The target is a heavy-metal-associated domain-containing protein from Glaciimonas sp., possibly just one domain of it. The site spans a helix, a valine-rich strand and its neighbor, and the short helical turn between the strands.

Target sequence: MRSETLKLTGTTTQVRADSVIRKLQSVKGVSGVVVVLENSEVNIQFDDQVTSAQELQNVLVQAGYATSPDKSRHGENGSCCGSCGG

Starting antibody Fv: VH: QVQLQESGPGLVKPSETLSLTCTVSGGSVNSAYWSWIRQPPGKGLEWIGYIYHRGSTNYNPSLKSRVTISVDTAKNQFSLNLNSVTAADTAVYYCARMVRGLVYGGPDSPSIDVWGQGTPVTVSS VL: DIVMTQSPLSLPVTPGEPASMSCRSSQSLLGSNGYSSLDWYLQKPGQSPQLLIYLASIRASGVSDRFSGSGSGTNFTLKISRVEAEDVGVYYCMQNFQPPYTFGPGTKVDIK

Computed backbone of the complex, before any changes:
Amino acid sequence: MRSETLKLTGTTTQVRADSVIRKLQSVKGVSGVVVVLENSEVNIQFDDQVTSAQELQNVLVQAGYATSPDKSRHGENGSCCGSCGG
Amino acid sequence: QVQLQESGPGLVKPSETLSLTCTVSGGSVNSAYWSWIRQPPGKGLEWIGYIYHRGSTNYNPSLKSRVTISVDTAKNQFSLNLNSVTAADTAVYYCARMVRGLVYGGPDSPSIDVWGQGTPVTVSS
Amino acid sequence: DIVMTQSPLSLPVTPGEPASMSCRSSQSLLGSNGYSSLDWYLQKPGQSPQLLIYLASIRASGVSDRFSGSGSGTNFTLKISRVEAEDVGVYYCMQNFQPPYTFGPGTKVDIK
């Protein structure tokens, strides 16, 4: 069982936090999701035999709650580099 | 990264008011819950109370009649006043930030994610 | 007030071995969604406390995966999978289910 903290983009409101929690809880292998409003972070507990931090990051990116770190965002538009979003 | 530093006198006479200030750096005092915790010498921790930004307070009932926590937004600080002190108030005083960990459908449970260094206060004549 | 107790109060440990300590509350800390409002803090010698675990089982950012929290309702456990010298200090549980927030008396962890 692993725990990871991932960053969220933008201001985290109660409504946005609830949406993030619901999205991540729907992923197989996730056993706990907590959003820390003041830090714009989400902490995720998960079974690393079923899912991964990278898969969870991708879920957040595809839903519009996060931007890709360099490894998980090959070729996508976003804030990963200034030359990509131009 | 938020950092907290306590300041104030280390020695206070009995029956007087203990006044401490916490300076917030790396963040705004206008976000989060701001709390004071104390630890008497060689003993455990006691939560004193918090102020949520814009003035909502919650105090430990054991101290409620003597405690005021306040915010100074211009200086990015929050403060503790503890009236009518006795030797029992001798402790290390910590200022702290509390943040809410939100879970779906669950209670709002503030945790202490940043602590100050602590400032020792002795109450003695 | 919710009374918190901890056992053992003193826990001698050997580096490289696992360690375990418990915390109990005088009433349930369990919310309707299955999370319990229970934090763990470590106070190393001469330092301020630091958050290790919140909501009974969730590690705070930057905390080693050697630490794990478990339990629900009134009975909680903190485990260290492999003790290191830097783990020496006093471990406090705290309930934040309802004010006034209250700490346990602490478990003092020392090297044997």

Heavy-chain residues are prefixed H: and light-chain residues L:, while target residues have no prefix. Numbering is sequential along each chain. All structures and effects on binding here are computed rather than measured. Each mutant is built on the working design, the best so far, and compared with it.

## Mutant 1

The changes are H:Leu102 to Phe, L:Tyr35 to Ser and L:Ser61 to Gly. In CDR-H3, H:Leu102 packs on Leu37 and hydrogen-bonds backbone to backbone with Val35. In CDR-L1, L:Tyr35 hydrogen-bonds to the Val33 backbone, while L:Ser61 in CDR-L2 has no steady contact.

Predicted binding favors the working design. The mutant cannot be placed reliably, so the cause is uncertain, though serine is probably too short to do the tyrosine's job.

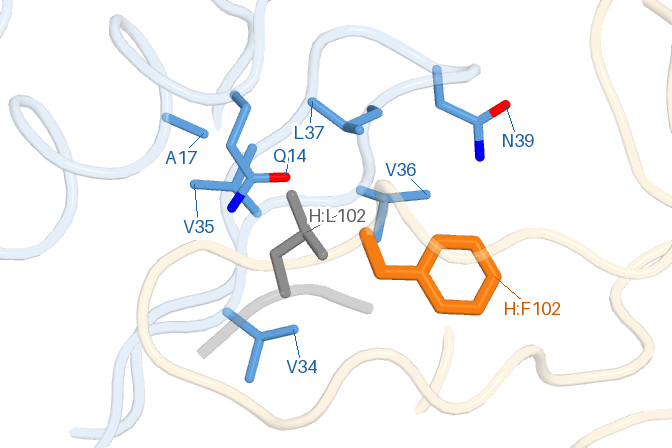
H:Leu102 to Phe, overlaid on the working design's pose near Val35 and Leu37, with the old side chain gray, the new one orange and target residues blue. The close-ups each come from a single predicted structure, whose polar contacts are dashed; the text goes by what most predictions agree on, which may be fewer bonds.

## Mutant 2

Here H:Arg100 goes to Gly, H:Gly101 to Tyr and L:Arg59 to Glu. In CDR-H3, H:Arg100 holds Glu38 by a salt bridge and a backbone hydrogen bond, and H:Gly101 grazes Val34 and Val35. In CDR-L2, L:Arg59 brushes Ser3.

The binder is predicted to bind about as well as before. H:Gly100 loses the salt bridge but makes backbone bonds to Leu37 and Glu38, H:Tyr101 packs on Val34 and Val36, and L:Glu59 has no steady partner. New packing may offset the lost charge pair.

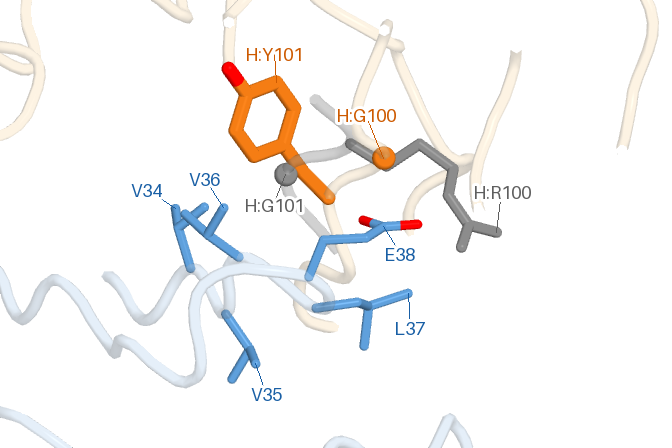
H:Arg100 to Gly and H:Gly101 to Tyr beside Val34 through Glu38.

## Mutant 3

H:Tyr104, which lies on the helix at Ile21 and Arg22, changes to Trp. L:Tyr54, a framework residue skimming Val34, Val36 and Asn43, changes to Asn.

Computed affinity is essentially unchanged. The larger ring also reaches Asp18, but L:Asn54 only grazes Val34, and L:Ile58 leaves Asn43. L:Arg59 gains hydrogen bonds to Met1 and Gln45. Gains and losses may cancel.

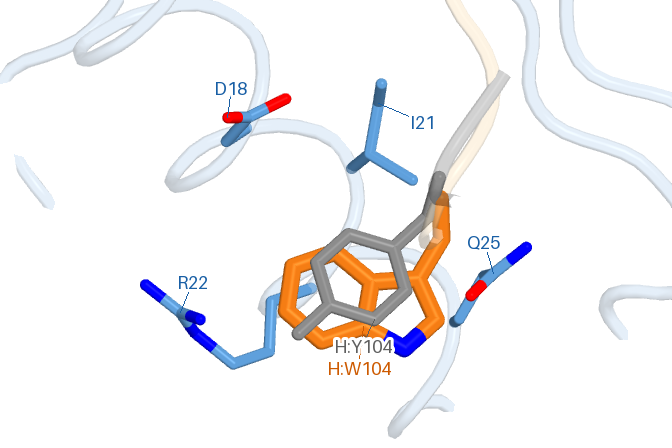
H:Tyr104 to Trp with Asp18, Ile21, Arg22 and Gln25.

## Mutant 4

The changes are H:Val99 to Ala and L:Ser61 to Arg. The CDR-H3 valine rests against Val36 and Glu38, and the serine has no regular partner.

Predicted affinity is maintained. H:Ala99 keeps only Glu38, while L:Arg61 packs on Glu41 and forms a salt bridge with it. The pairing leaves each change's own effect unknown.

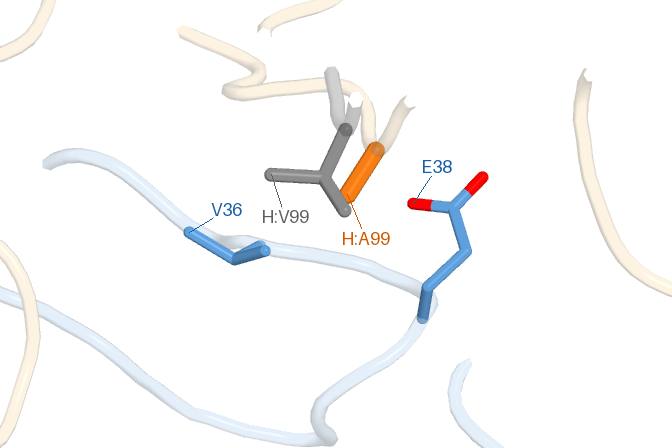
H:Val99 to Ala next to Val36 and Glu38.

## Mutant 5

This mutant combines H:Arg100 to Gly, H:Val103 to Thr and L:Tyr35 to Ser. The original residues respectively pair with Glu38, pack on Val34 and bond to the Val33 backbone.

It is expected to bind less avidly than the working design, and no dependable pose emerges. H:Gly100 is tolerated in mutant 2, whereas L:Ser35 recurs from mutant 1, making the serine a suspect. A polar threonine beside Val34 could also contribute.

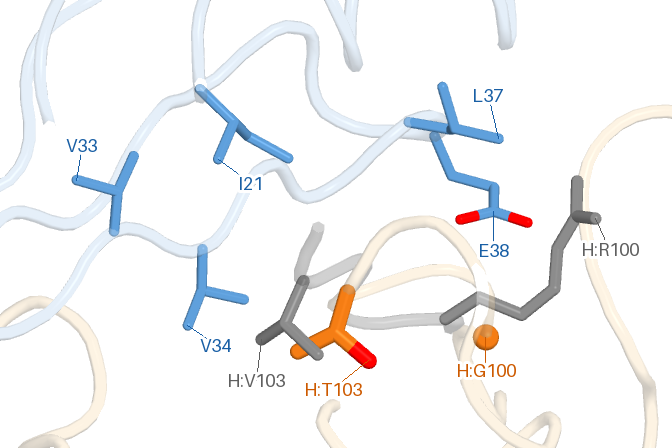
H:Arg100 to Gly and H:Val103 to Thr, overlaid on the working design's pose near Val34, Leu37 and Glu38.

## Mutant 6

H:Gly101 changes to Pro, L:Tyr35 to Arg and L:Ser57 to Asp. The glycine skims the valine strand, the tyrosine bonds to Val33, and the CDR-L2 serine hydrogen-bonds to Gln45.

Modelled affinity stays level. L:Arg35 packs on Val34 and takes over bonding to Gln45, which L:Asp57 now only brushes. H:Pro101 touches the strand lightly. A long side chain at L:35 can apparently make up for the Val33 bond.

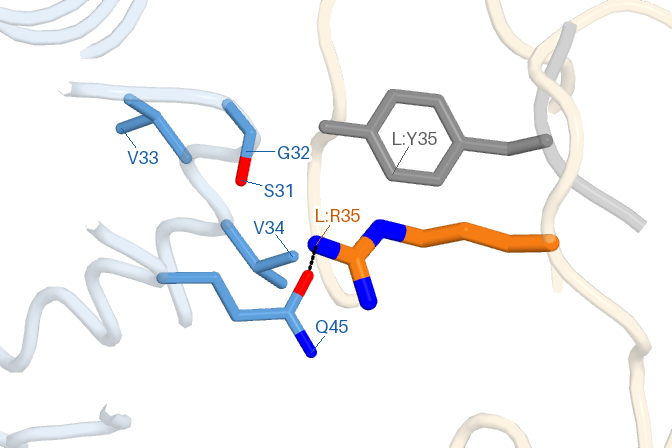
L:Tyr35 to Arg with Val33, Val34 and Gln45.

## Mutant 7

The changes are H:Gly101 to Ala, at the light contact with Val34 and Val35, and L:Tyr35 to Phe, at the Val33 hydrogen bond.

The prediction is a tie with the working design. H:Ala101 still only grazes the valines, and L:Phe35 packs on Val34. This suggests that bulk at L:35 matters more than the hydroxyl.

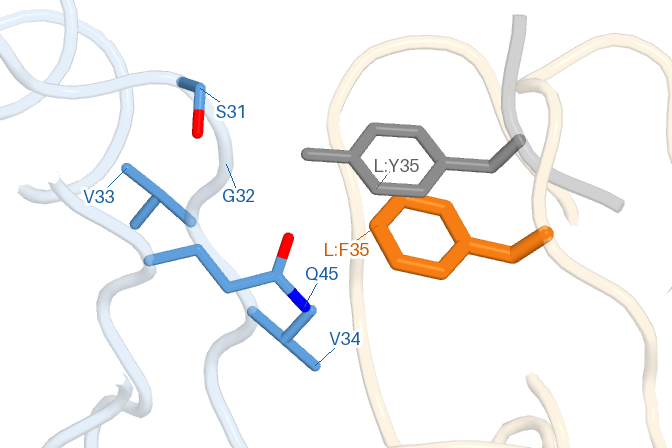
L:Tyr35 to Phe beside Val33 and Val34.

## Mutant 8

H:Gly101 changes to Leu and L:Arg59 to Pro. Both original residues make only glancing contact, the glycine with Val34 and Val35 and the arginine with Ser3.

The binder is predicted to bind far better, and this becomes the working design. H:Leu101 packs on Val34 and Val36, L:Pro59 meets Ser3, and H:Arg100 adds packing on Leu37 and Glu38. Leucine plausibly covers hydrophobic surface that alanine and proline scarcely reach. Tyrosine reaches it too in mutant 2, but there H:Arg100 is missing. L:Pro59 may share the credit.

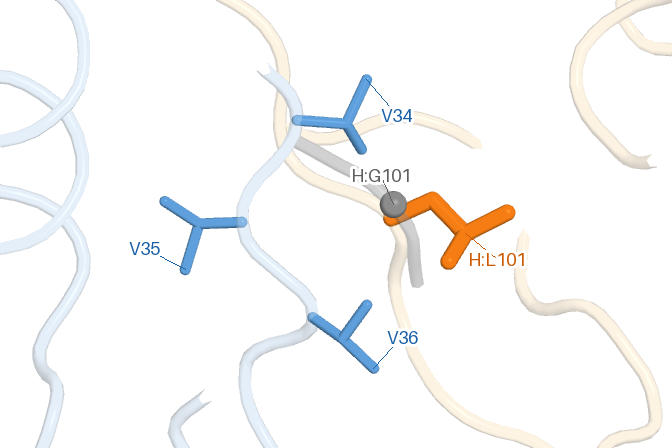
H:Gly101 to Leu against Val34, Val35 and Val36.

## Mutant 9

The only change is H:Val99 to Ala, where the valine contacts Val36 and Glu38.

The result is a computed gain in affinity, and the change is carried forward. H:Ala99 keeps Glu38, which H:Arg97 now also packs on. H:Leu102 moves from Leu37 toward Ala17 and Asp18, and H:Tyr104 leaves Arg22. The smaller residue may let the loop settle better. Since mutant 4 ties with this same change, the benefit seems to depend on context, perhaps on H:Leu101.

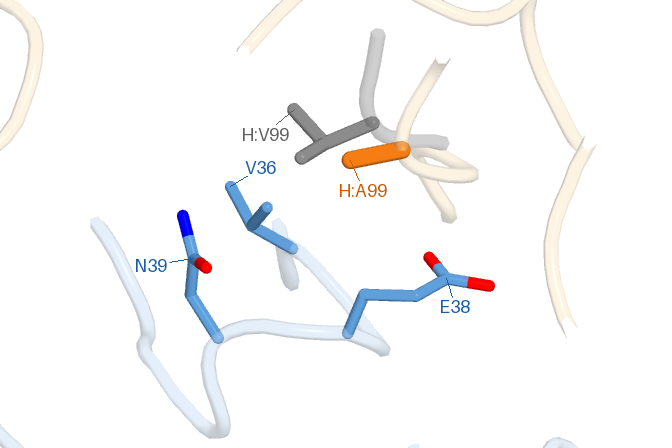
H:Val99 to Ala with Val36, Glu38 and Asn39.

## Mutant 10

H:Leu102 changes to Arg. The leucine now lies against Gln14, Ala17, Asp18 and Ile21 and retains its backbone bond to Val35.

Predicted affinity holds steady. Arginine preserves these contacts and adds a salt bridge to Asp18. The cost of drawing charged groups out of water may cancel their attraction.

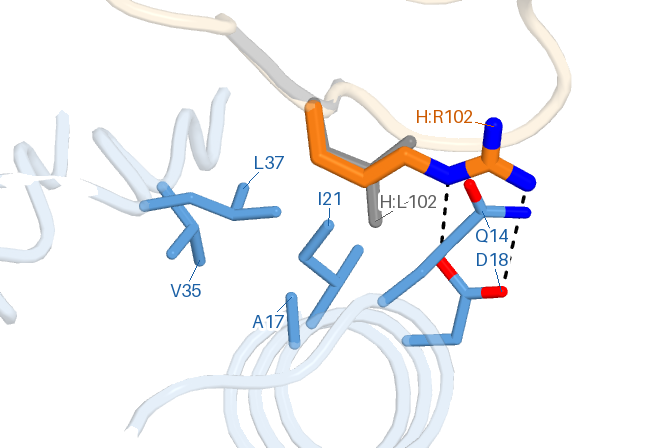
H:Leu102 to Arg among Gln14, Ala17, Asp18, Ile21 and Val35.

## Mutant 11

Both changes fall in CDR-L2: L:Leu55 to Asn and L:Ser61 to His. The leucine packs on Val34, and the serine now hydrogen-bonds to Glu41.

The mutant is expected to bind far less avidly, and its pose is unresolved. A polar amide facing Val34 is a plausible cause, especially as L:61 accepts a large arginine in mutant 4, but histidine cannot be excluded.

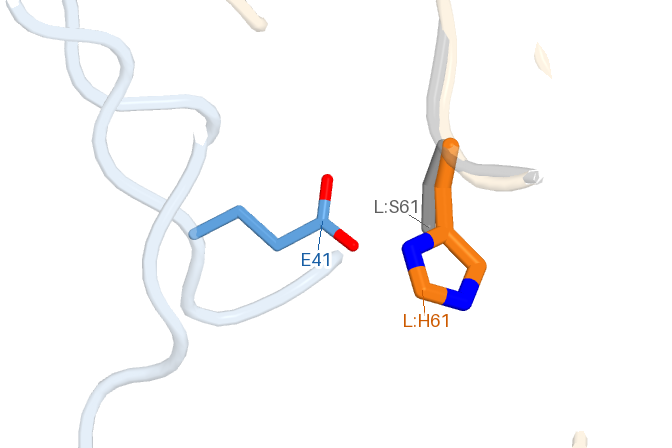
L:Ser61 to His, overlaid on the working design's pose near Glu41.

## Mutant 12

The changes are H:Arg100 to Ile, H:Asp113 to Gln and L:Pro59 to His. The arginine grips Leu37 and Glu38, the CDR-H3 aspartate hydrogen-bonds to Asn39, and the proline now brushes Thr5.

Modelled affinity falls sharply. H:Ile100 keeps the backbone bonds and Leu37 packing but loses the salt bridge and packing with Glu38. H:Gln113 still bonds to Asn39, yet H:Arg97 no longer does, and H:Ala99 leaves Glu38. L:His59 has no steady contact. A loosened hold on this turn is a likely explanation.

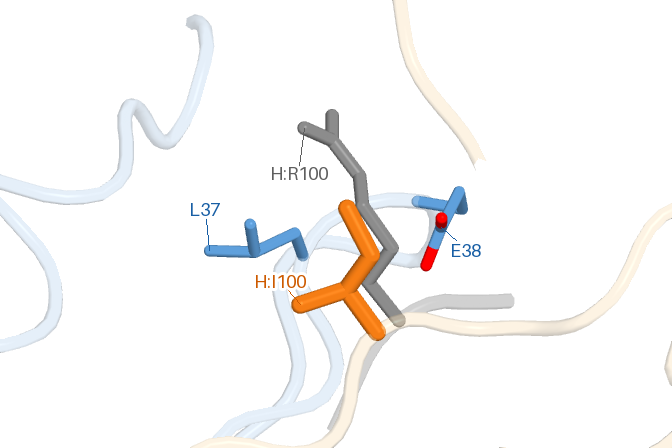
H:Arg100 to Ile beside Leu37 and Glu38.

## Mutant 13

H:Tyr104, now resting on Ile21 and Gln25, changes to Leu.

Predicted binding is a draw with the working design. Leucine covers the same residues, so nonpolar bulk appears sufficient here without a ring or hydroxyl.

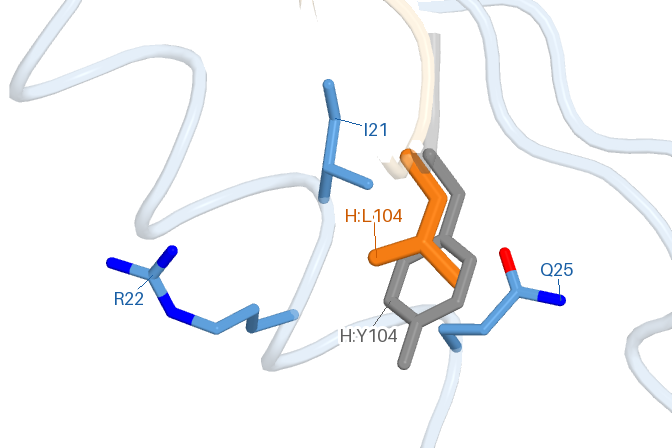
H:Tyr104 to Leu with Ile21, Arg22 and Gln25.

## Mutant 14

L:Ser61, the hydrogen-bond partner of Glu41, changes to Arg.

The binder is expected to bind about as well as before. Arginine packs on Glu41 and forms a salt bridge, but also comes close to the positive Lys7. Repulsion may offset the new attraction.

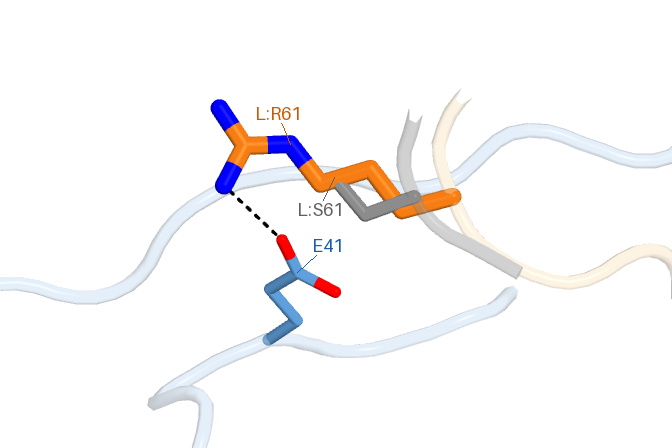
L:Ser61 to Arg next to Glu41.

## Mutant 15

H:Arg100 changes to Lys, H:Leu102 to Met and H:Asp113 to Ala. The original residues respectively hold Leu37 and Glu38, contact the helix and Val35, and bond to Asn39.

The result is a large computed loss in affinity. Lysine keeps the backbone bonds but, despite its charge, forms no salt bridge. H:Met102 trades Asp18 and Ile21 for Leu37. Asn39 loses its bonds to H:113 and H:Arg97, and Glu38 loses packing from H:Ala32 and H:Ala99. As in mutant 12, the network around the turn seems to unravel, though no single change can be blamed.

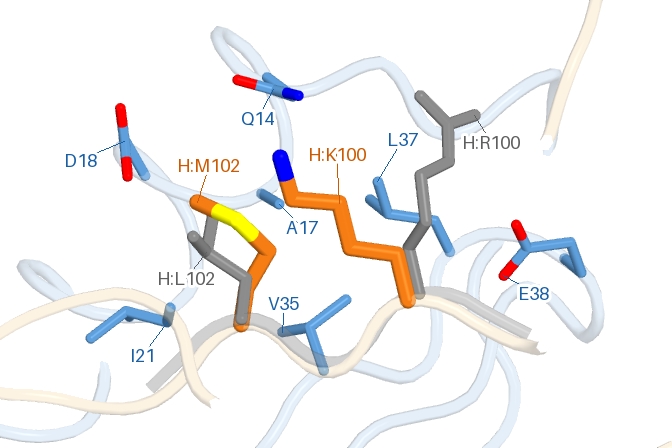
H:Leu102 to Met and H:Arg100 to Lys with Gln14, Ala17, Leu37 and Glu38.

## Mutant 16

The changes, all in CDR-H3, are H:Tyr104 to Leu, H:Pro107 to Ile and H:Asp108 to Leu. The tyrosine contacts Ile21 and Gln25, and the others have no steady target partner.

Predicted affinity improves, making this the working design. H:Leu104 keeps its partners, H:Ile107 just reaches Gln14, and H:Leu108 makes no lasting contact. Because H:Leu104 alone is neutral, the other changes probably contribute, perhaps through loop shape or removal of a negative charge. The contacts do not explain the gain.

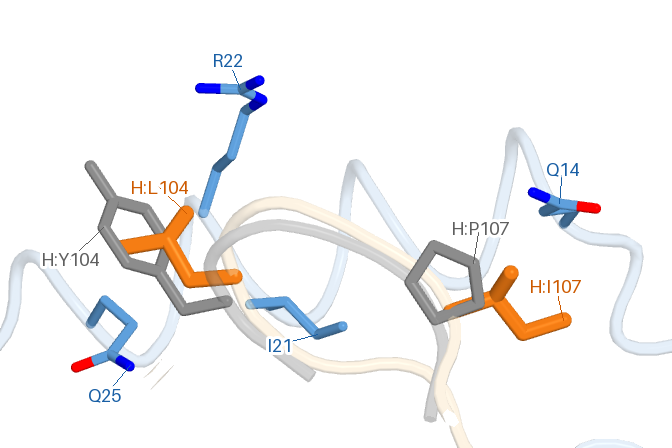
H:Tyr104 to Leu and H:Pro107 to Ile with Gln14, Ile21, Arg22 and Gln25.

## Mutant 17

H:Tyr52 changes to Asp and H:Arg54 to Ser in CDR-H2, and L:Tyr101 to Phe in CDR-L3. None of the original residues steadily touches the target.

The mutant is expected to bind as avidly as the working design. The replacements make no steady contact either, which probably explains the tie.

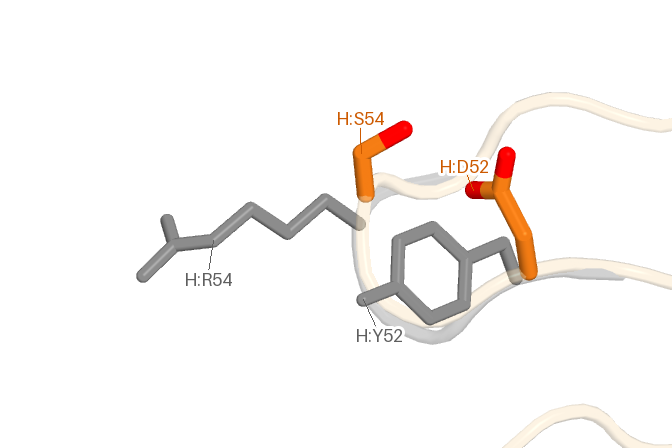
H:Tyr52 to Asp and H:Arg54 to Ser, with no target residue close enough to show.

## What the target wants

The best design is mutant 16, with a confidently modelled interface and far stronger predicted binding than the start. It carries H:Val99 to Ala, H:Gly101 to Leu, H:Tyr104 to Leu, H:Pro107 to Ile, H:Asp108 to Leu and L:Arg59 to Pro.

Final sequence: VH: QVQLQESGPGLVKPSETLSLTCTVSGGSVNSAYWSWIRQPPGKGLEWIGYIYHRGSTNYNPSLKSRVTISVDTAKNQFSLNLNSVTAADTAVYYCARMARLLVLGGILSPSIDVWGQGTPVTVSS VL: DIVMTQSPLSLPVTPGEPASMSCRSSQSLLGSNGYSSLDWYLQKPGQSPQLLIYLASIPASGVSDRFSGSGSGTNFTLKISRVEAEDVGVYYCMQNFQPPYTFGPGTKVDIK

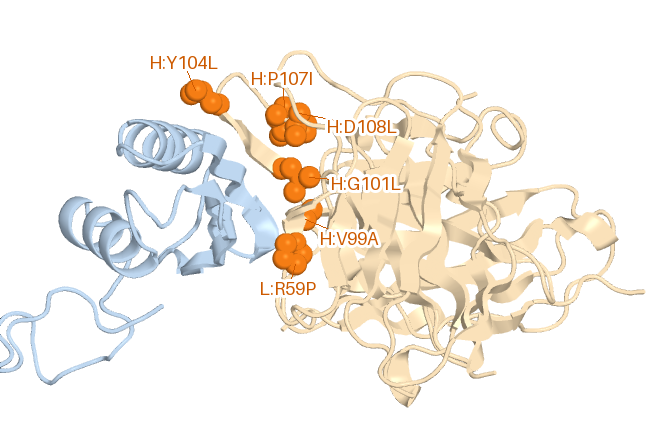
The final complex, with the target pale blue, the binder pale orange and side chains that differ from the start as orange spheres.

The predictions favor hydrophobic cover for the valine strand: H:Leu101 and L:Tyr54 on Val36, and H:Val103, L:Leu55, L:Ile58 and a bulky L:35 around Val34. On the helix, they favor a long side chain at H:102, whose backbone bonds to Val35, and nonpolar bulk at H:104 against Ile21. At the turn, they favor H:Arg100 paired with Glu38, a small alanine at H:99, and H:Arg97 and H:Asp113 bonded to Asn39. H:Ile107, H:Leu108 and L:Pro59 accompany predicted gains, but their individual roles are unresolved.

The predictions argue against small polar residues around Val34 at L:35, L:55 or H:103, and against replacing H:Arg100 and H:Asp113 together, although all these warnings come from combined changes. Extra salt bridges to Asp18 or Glu41 bring no predicted benefit.